Target, a DUF2116 family Zn-ribbon domain-containing protein from Sphingobacteriaceae: MEKKFCLACSALIRGRSDKRFCDDGCRNAHNNKINSAPNNFVRHINTTLRRNRRILEGLLGNEKILKISRENLLKTGLDMDYFTNQLCNAKGQVYFFVYEFGYLSIERDHFLLVRQQLPLSVS

Starting design, a helical minibinder of 67 residues: SPFRRYLDFYDVLADIGATPAEVRRLYREEMRAIERDPSLSEAQKREYRRAAREATRVVMREVRRRQ

Co-folded model of the target and the binder:
Amino acid sequence: MEKKFCLACSALIRGRSDKRFCDDGCRNAHNNKINSAPNNFVRHINTTLRRNRRILEGLLGNEKILKISRENLLKTGLDMDYFTNQLCNAKGQVYFFVYEFGYLSIERDHFLLVRQQLPLSVS
Amino acid sequence: SPFRRYLDFYDVLADIGATPAEVRRLYREEMRAIERDPSLSEAQKREYRRAAREATRVVMREVRRRQ
């Protein structure tokens, strides 16, 4: 019978040949360790997206459209690296959407904030 | 020119489906911003107000056509 070691704690285990863990505690610790880093990364992305959505919603209030300076938008802590999708219209303007809220760079270091889903054309 | 810059800005509003009321609101906000800008001479304020008015009129026609 081949020697087997617990995948979680490396202790010698005895019993059935298909046994992989000392007990349920070791099995749970192993599974938690394997899953923790990917889950933390996903949670970080989701948390950042939700925060960005709340920022854009708060700025817009009840309006569908708001003009804001780049400086004032960045002061909110919006992380422009995190969005759900982007669209390029026929004129070459790029919209970044965080769910139903979008931002688009316009002239004079300003942004246009919008509330709605994909309203028009796609490139 | 100020006219071209305003036209490009307001043209985005037509693209995203802004209503005539939203275009008028943003126009009024821009008029107030021009009036209160300490870096603009009175001549520059007149130029920017005229440019914004003309560009808004052009874009409003397009926005109303889409309604």
């Amino acid at each position: 019978m081949e020697k087997k070691f617990c995948l979680a704690c490396s202790a010698l285990i005895r019993g059935r040949s298909d046994k992989r863990f000392c007990d349920d505690g070791c099995r749970n610790a192993h599974n938690n360790k394997i899953n923790s880093a990917p889950n933390n990364f996903v949670r970080h992305i989701n948390t950042t997206l939700r925060r960005n959505r709340r920022i854009l919603e708060g700025l817009l209030g009840n309006e569908k459209i708001l003009k804001i300076s780049r400086e004032n938008l960045l002061k909110t802590g919006l992380d422009m690296d995190y969005f759900t999708n982007q669209l390029c219209n026929a004129k070459g303007q790029v919209y970044f959407f965080v769910y139903e809220f979008g931002y688009l760079s316009i002239e004079r270091d300003h942004f246009l904030l919008v509330r709605q889903q994909l309203p028009l054309s796609v490139s | 020119s100020p006219f071209r810059r305003y036209l490009d800005f307001y043209d985005v509003l037509a693209d995203i489906g802004a209503t005539p009321a939203e275009v008028r609101r943003l126009y009024r906000e821009e008029m107030r911003a021009i009036e209160r800008d300490p870096s603009l001479s009175e001549a520059q304020k007149r130029e920017y107000r005229r440019a914004a008015r003309e560009a808004t009129r052009v874009v409003m026609r397009e926005v109303r056509r889409r309604q």

The site lies mostly on the target's strands. These supply the hydrophobic I65, L66, L104, I106, L112 and V114, the polar N89, Q93 and Y95, and the charged K67, E107 and R115. Loops add E63, K64, K91, R108 and Q117. All structures and binding outcomes here are computed, with no measurements behind them. Each trial modifies the parent sequence, meaning the best binder so far.

Trial 1 is R5E+L26F, in helices 1 and 2. The starting design has no reliable pose, so neither old residue has assignable contacts. The predicted grip of this variant on the target tightens, and it becomes the parent sequence. E5 forms a salt bridge with target R108, despite lying against the like-charged E107, and F26 rests on target I65. Removing a positive charge near R108 and adding a ring at I65 could each help, but their effects are not separated.

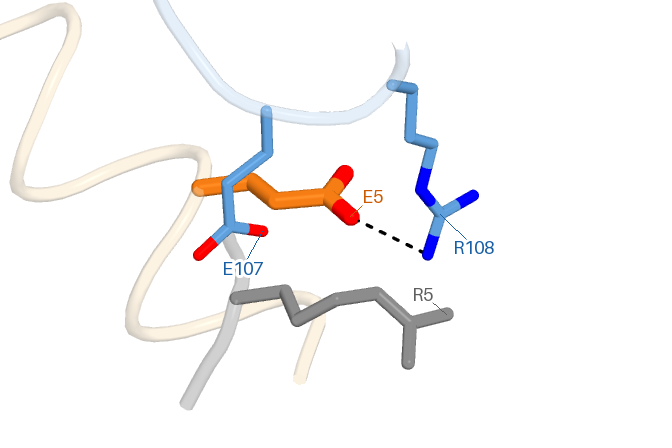
R5E beside target E107 and R108, with the old side chain gray, the new one orange and target residues blue. These views use one predicted model apiece and draw its polar contacts as dashes; the description keeps to bonds found in a majority of the models.

Trial 2 is E22R, in helix 2, where the glutamate lies against target K64 in a salt bridge. With E22R, what we expect is far looser binding, and the parent sequence stays. No dependable pose remains. The likely cause is that charge reversal turns attraction to the lysine into repulsion.

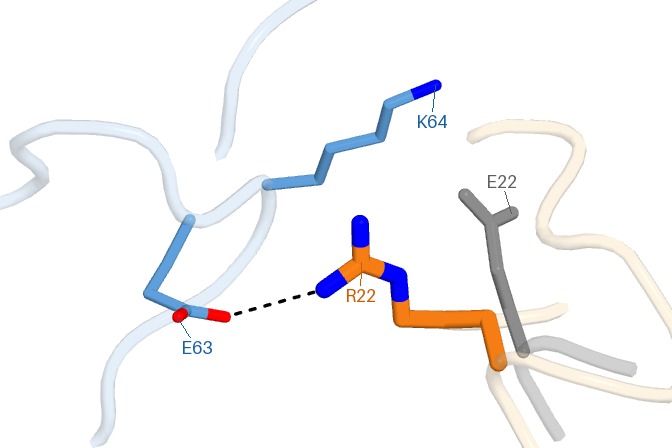
E22R with target E63 and K64.

Trial 3 is V12F+D15E, in helix 1. V12 nestles among target I65, Y95, L104 and L112, while D15 hydrogen-bonds to target N89 and Y95. Under this pair, modelled affinity moves sharply downward, and neither is kept. The binder can no longer be placed reliably. A ring may overfill the valine's space, or the longer acid may misalign the hydrogen bonds, or both.

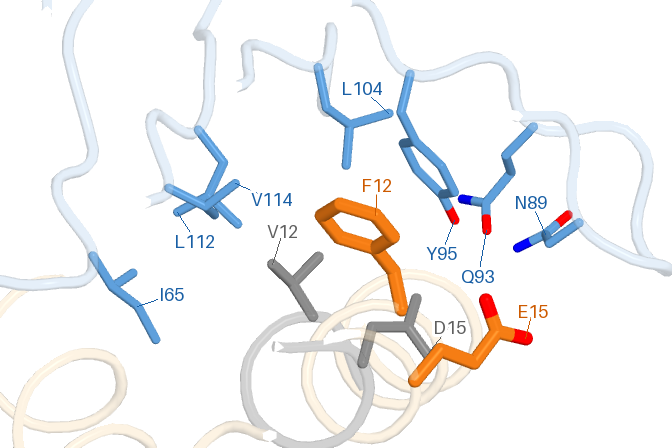
V12F+D15E among target I65, N89, Y95, L104 and L112.

Trial 4 is E5L+D11T+I16R, all in helix 1. E5 pairs with target R108, D11 pairs with target K91, and I16 touches target K64, V114 and Q117. Note: the combination is expected to leave the complex about as strong as before, and it is not adopted. Both salt bridges go, but L5 meets target I106 and R108, T11 still touches K91, and R16 hydrogen-bonds to the target backbone at R115. Elsewhere, binder S1, R4 and F9 gain contacts while V12 and D15 lose some. Gains and losses may cancel.

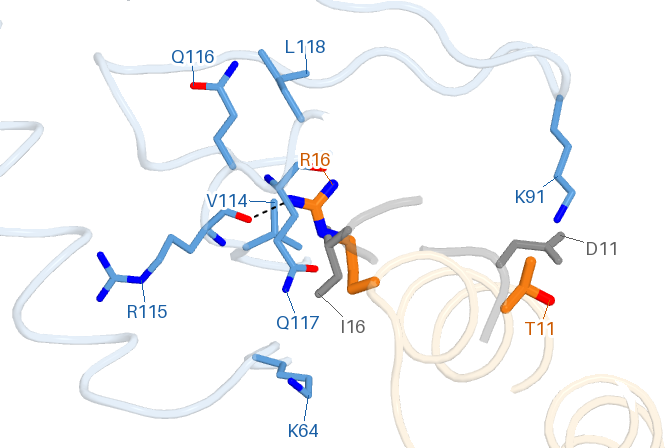
I16R and D11T with target K64, K91, V114, R115 and Q117.

Trial 5 is F26W, at the helix 2 residue resting on target I65. Predicted affinity class for F26W: improved. It joins the parent sequence. The tryptophan has the same partner, so the contacts offer no clear explanation, though its broader ring may cover I65 better in this particular background.

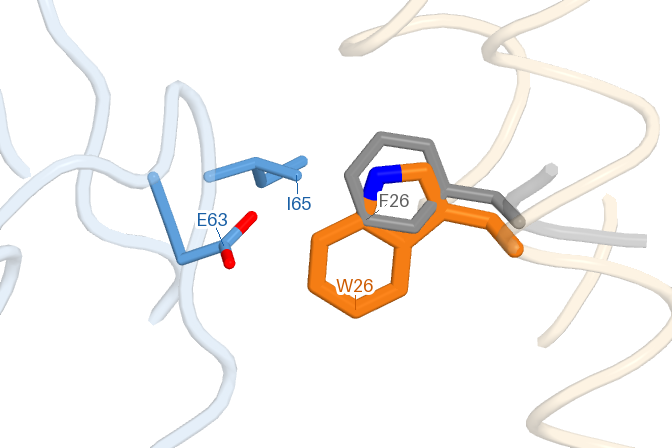
F26W next to target E63 and I65.

Trial 6 is V12P, replacing the valine surrounded by target I65, Y95, L104 and L112. The computed grip loosens greatly, and valine stays. The variant has no trustworthy pose. Proline lacks the backbone NH that a helix uses for hydrogen bonding, so it probably distorts helix 1 where it meets the hydrophobic patch.

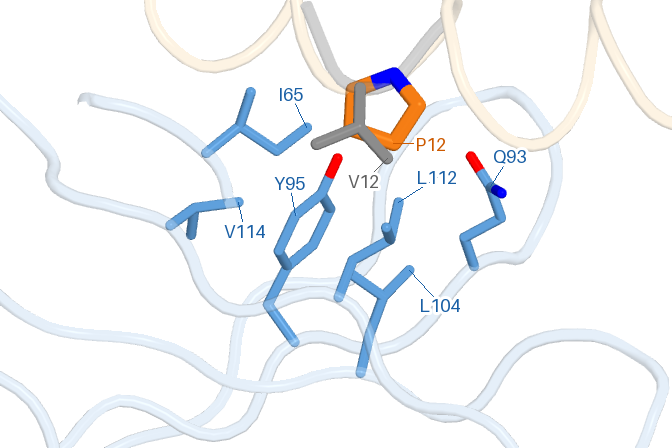
V12P among target I65, Y95, L104 and L112.

Trial 7 is D11T alone, at the helix 1 aspartate that forms a salt bridge with target K91. If we introduce it, predicted binding holds roughly steady, and the parent sequence keeps D11. Threonine still touches K91 without pairing charges. The bridge appears to be worth little, as is common when water competes for charged groups.

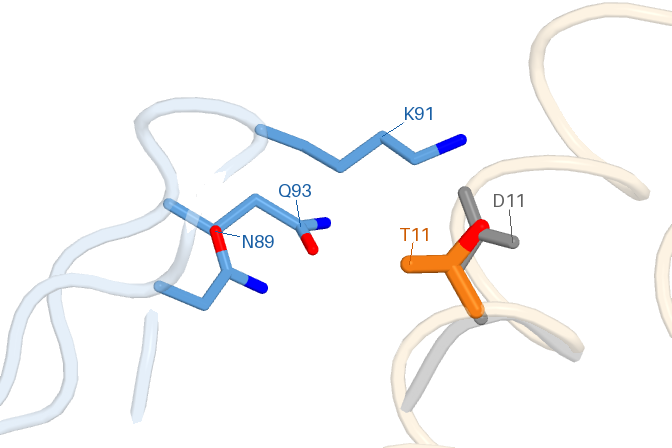
D11T near target N89, K91 and Q93.

Trial 8 is F9V, in helix 1, where the ring contacts target I65 and L112. Under F9V, computed affinity moves upward, and the substitution is carried forward. Valine touches only L112, but binder D8 gains a backbone hydrogen bond to target Q93, I16 reaches target I65, and W26 reaches target K67. A smaller side chain here plausibly lets both helices settle better against the strands.

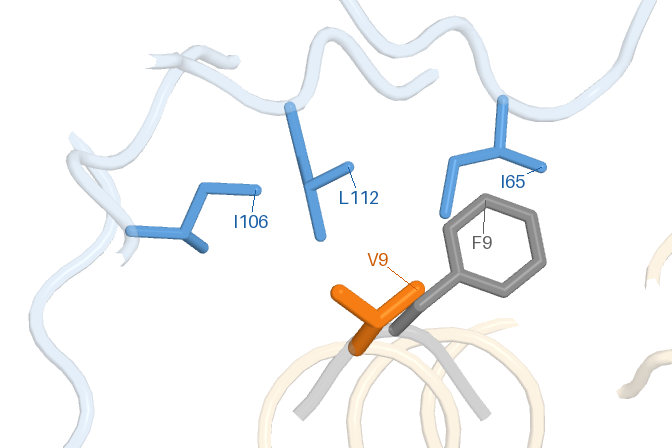
F9V with target I65, I106 and L112.

Trial 9 is V12P+W26F. V12 occupies its hydrophobic cluster, and W26 lies on target I65 and K67. Note: the pair is expected to weaken the complex greatly, and it is set aside. P12 touches target Q93, Y95 and L112 but loses I65 and L104. F26 keeps the tryptophan's partners and adds L112, while binder G17 gains a backbone hydrogen bond to target K64. Given trial 6, proline is the likelier cause.

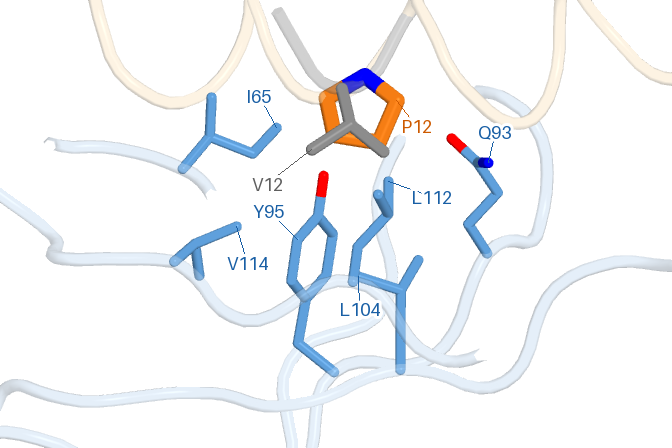
V12P, one of the two substitutions, with target I65, Q93, Y95, L104 and L112.

Trial 10 is W26F alone, again removing the indole from target I65 and K67. Modelled affinity class: essentially unaltered. W26 remains in the parent sequence. Phenylalanine retains only the I65 contact, which seems sufficient. The advantage of tryptophan in trial 5 is not evident now that binder position 9 is valine, suggesting that it depends on the surrounding residues.

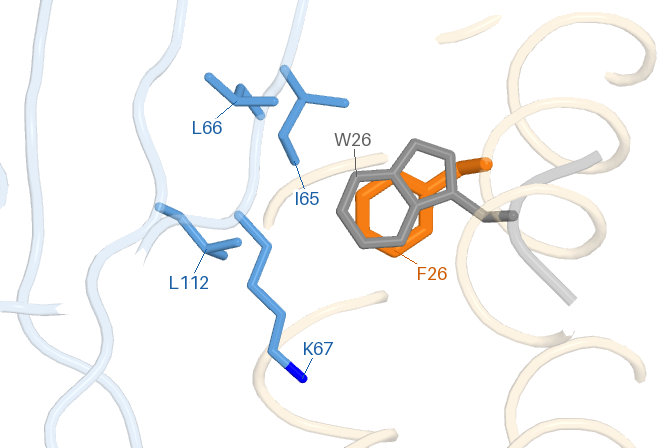
W26F beside target I65, L66, K67 and L112.

Trial 11 is V12P alone, now in the V9 background, with V12 still against target I65, Y95, L104 and L112. The predicted grip loosens, and the variant is dropped. Proline again gives up I65 and L104 while picking up Q93. Binder D15 gains packing against Y95, but W26 and E30 both lose their contacts with target K67. The disturbance thus seems to spread from helix 1 to helix 2.

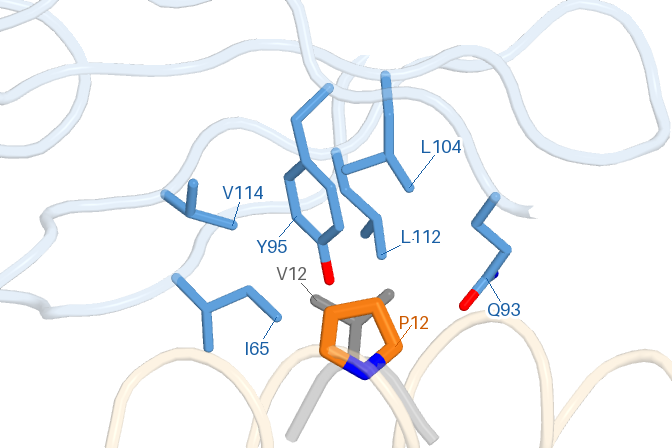
V12P with target I65, Q93, Y95, L104, L112 and V114.

Trial 12 is W26L, exchanging the ring on target I65 and K67 for an aliphatic side chain. What we see in the prediction is about the same binding, so the parent sequence stands. Leucine only grazes K67, but binder R25 now touches target E63 and hydrogen-bonds to the backbone of I65. These neighboring contacts may make up for the missing ring.

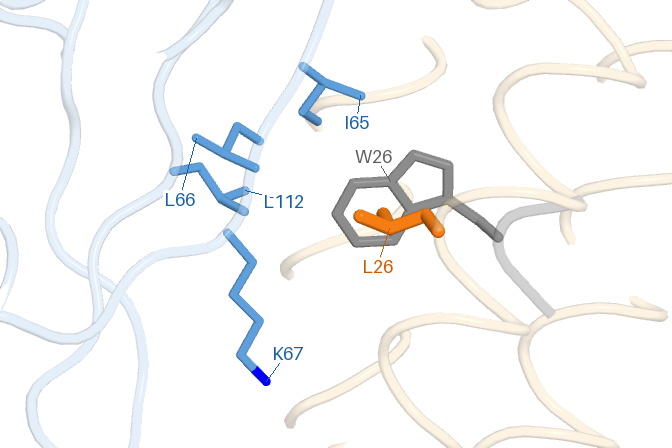
W26L beside target I65, L66, K67 and L112.

Trial 13 is D8T, in helix 1. The aspartate makes a backbone hydrogen bond to target Q93 and sits near the like-charged target E107. Under D8T, predicted affinity moves downward, and D8 stays. Threonine merely brushes target Q93 and I106. Losing the hydrogen bond apparently outweighs any relief of repulsion, and a beta-branched residue may also suit this turn of helix poorly.

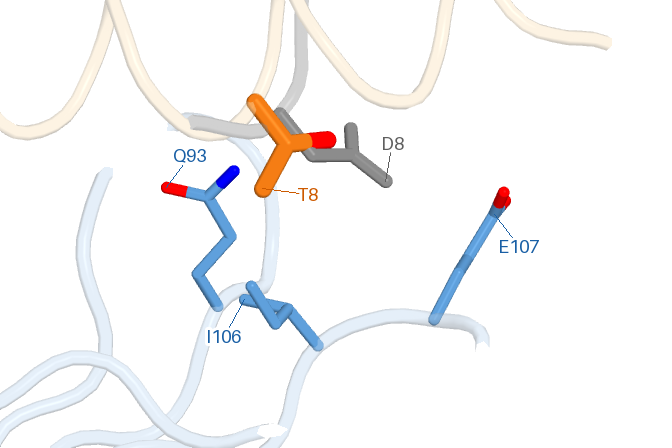
D8T near target Q93, I106 and E107.

Trial 14 is W26F+E29R+E42R. W26 lies on target I65 and K67, while E29 in helix 2 and E42 in helix 3 have no persistent target partner. Note: the combination is expected to strengthen the complex, and it becomes the parent sequence. F26 holds both contacts, R29 forms a salt bridge with target E63, and binder R25 also meets E63. R42 makes no lasting contact. Since W26F alone changes little, the new charge pair is an attractive explanation, though neither arginine substitution is tested separately.

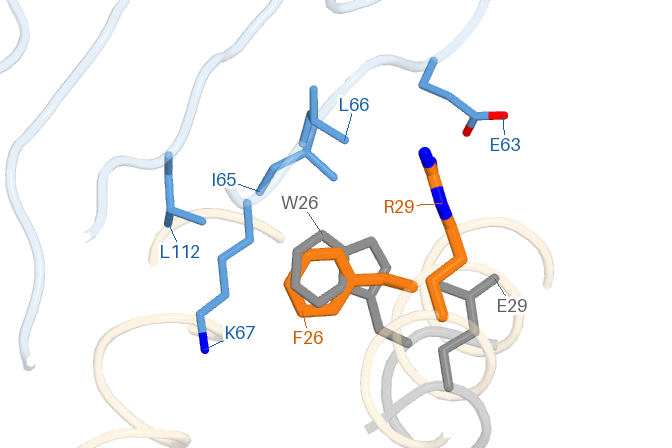
W26F and E29R with target E63, I65, L66, K67 and L112.

Trial 15 is L13A, at a helix 1 leucine that leans on target I65. Computed affinity class for L13A: improved. The alanine is carried forward. It hardly reaches I65, and binder I16 loses that contact too, while F26 gains target L66. As at position 9, trimming a side chain near I65 may let the helices seat more comfortably.

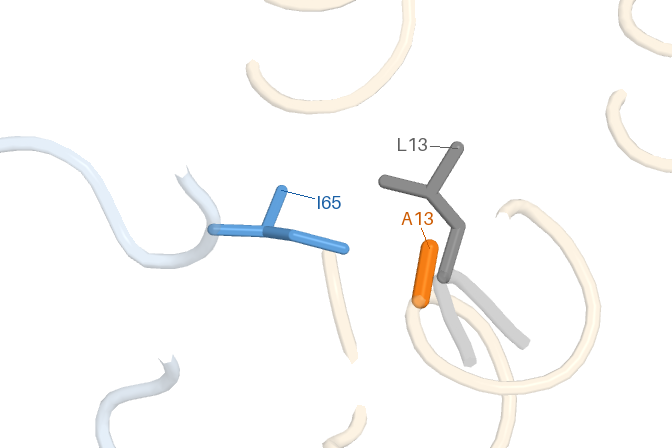
L13A beside target I65.

Trial 16 is R25T, in helix 2, where the arginine now lies against target E63 in a salt bridge. The modelled grip loosens, and R25 is retained. Threonine makes only glancing contact with E63. Being short and neutral, it probably cannot replace the charge pair, even with binder R29 nearby.

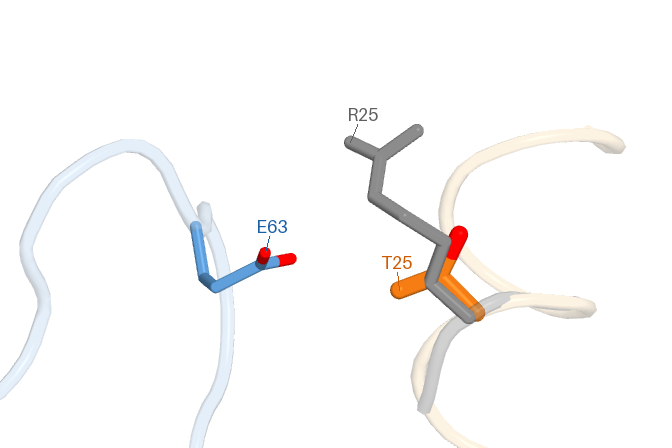
R25T beside target E63.

Trial 17 is V9F+A33E+A51G, spread over the three helices. V9 touches target L112, and neither alanine has a regular target contact. With these substitutions, we expect much looser binding, and none is kept. F9 contacts target K67, I106 and L112, while E33 and G51 stay out of the interface. The ring may crowd the site and glycine may destabilize helix 3, but their shares of the loss are unknown.

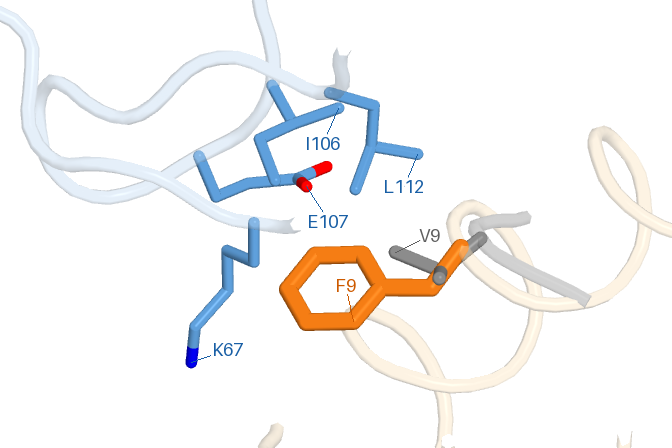
V9F with target K67, I106, E107 and L112.

Trial 18 is V9F+R66Q. V9 rests on target L112, and binder R66, near the end of helix 3, has no stable target partner. Under this pair, computed affinity moves downward, leaving the parent sequence in place. F9 still touches only L112, and Q66 gains no partner. The contacts do not account for the decline.

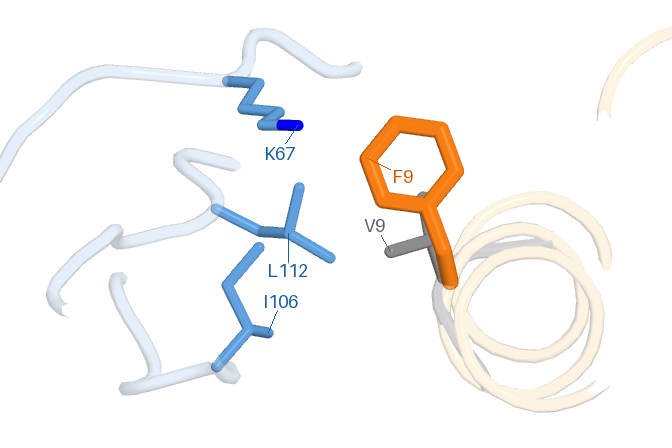
V9F with target K67, I106 and L112.

Trial 19 is V9F alone, replacing the valine on target L112. Predicted affinity class for V9F: compromised. Valine stays. The ring lies on target I65 instead, F26 loses its own contact there, and D8 loses its backbone hydrogen bond to target Q93. New packing by binder D15 and I16 evidently does not compensate. Together with trial 8, this suggests that bulk at position 9 interferes with how neighboring residues sit.

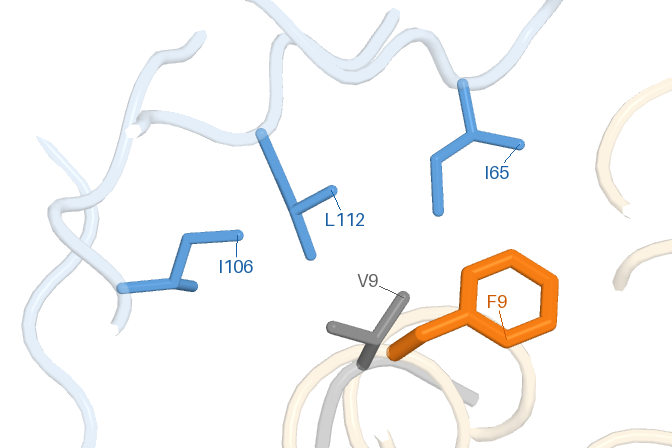
V9F with target I65, I106 and L112.

The best design overall comes from trial 15 and carries R5E+F9V+L13A+L26F+E29R+E42R. It has a confidently modelled interface and is predicted to bind far better than the start.

Final sequence: SPFREYLDVYDVAADIGATPAEVRRFYRREMRAIERDPSLSRAQKREYRRAAREATRVVMREVRRRQ

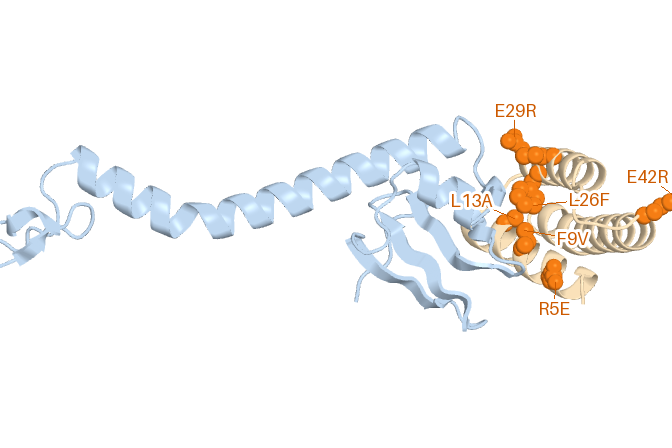
The whole final complex, with the target pale blue, the binder pale orange and the side chains that differ from the start as orange spheres.

The predictions favor a binder that lays compact hydrophobic side chains from helix 1 on the target's strands. V12 sits centrally among target I65, Y95, L104 and L112, with small residues preferred at 9 and 13, and I16 against target K64 and V114. Polar contacts surround this center: D15 with target N89 and Y95, and backbone hydrogen bonds from D8 to target Q93 and from G17 to target K64. E5 and D11 pair with target R108 and K91, although those bridges appear replaceable. Y48, from helix 3, also hydrogen-bonds to R108.

On helix 2, the predictions favor a hydrophobic residue at 26, where phenylalanine, tryptophan and leucine fare similarly once position 9 is valine. Around it, charges should complement the target: acids at 22 and 30 for target K64 and K67, and arginines at 25 and 29 for target E63. The changes to avoid are proline at 12, phenylalanine at 9, a positive charge at 22, threonine at 8 or 25, and enlarging 12 and 15 together.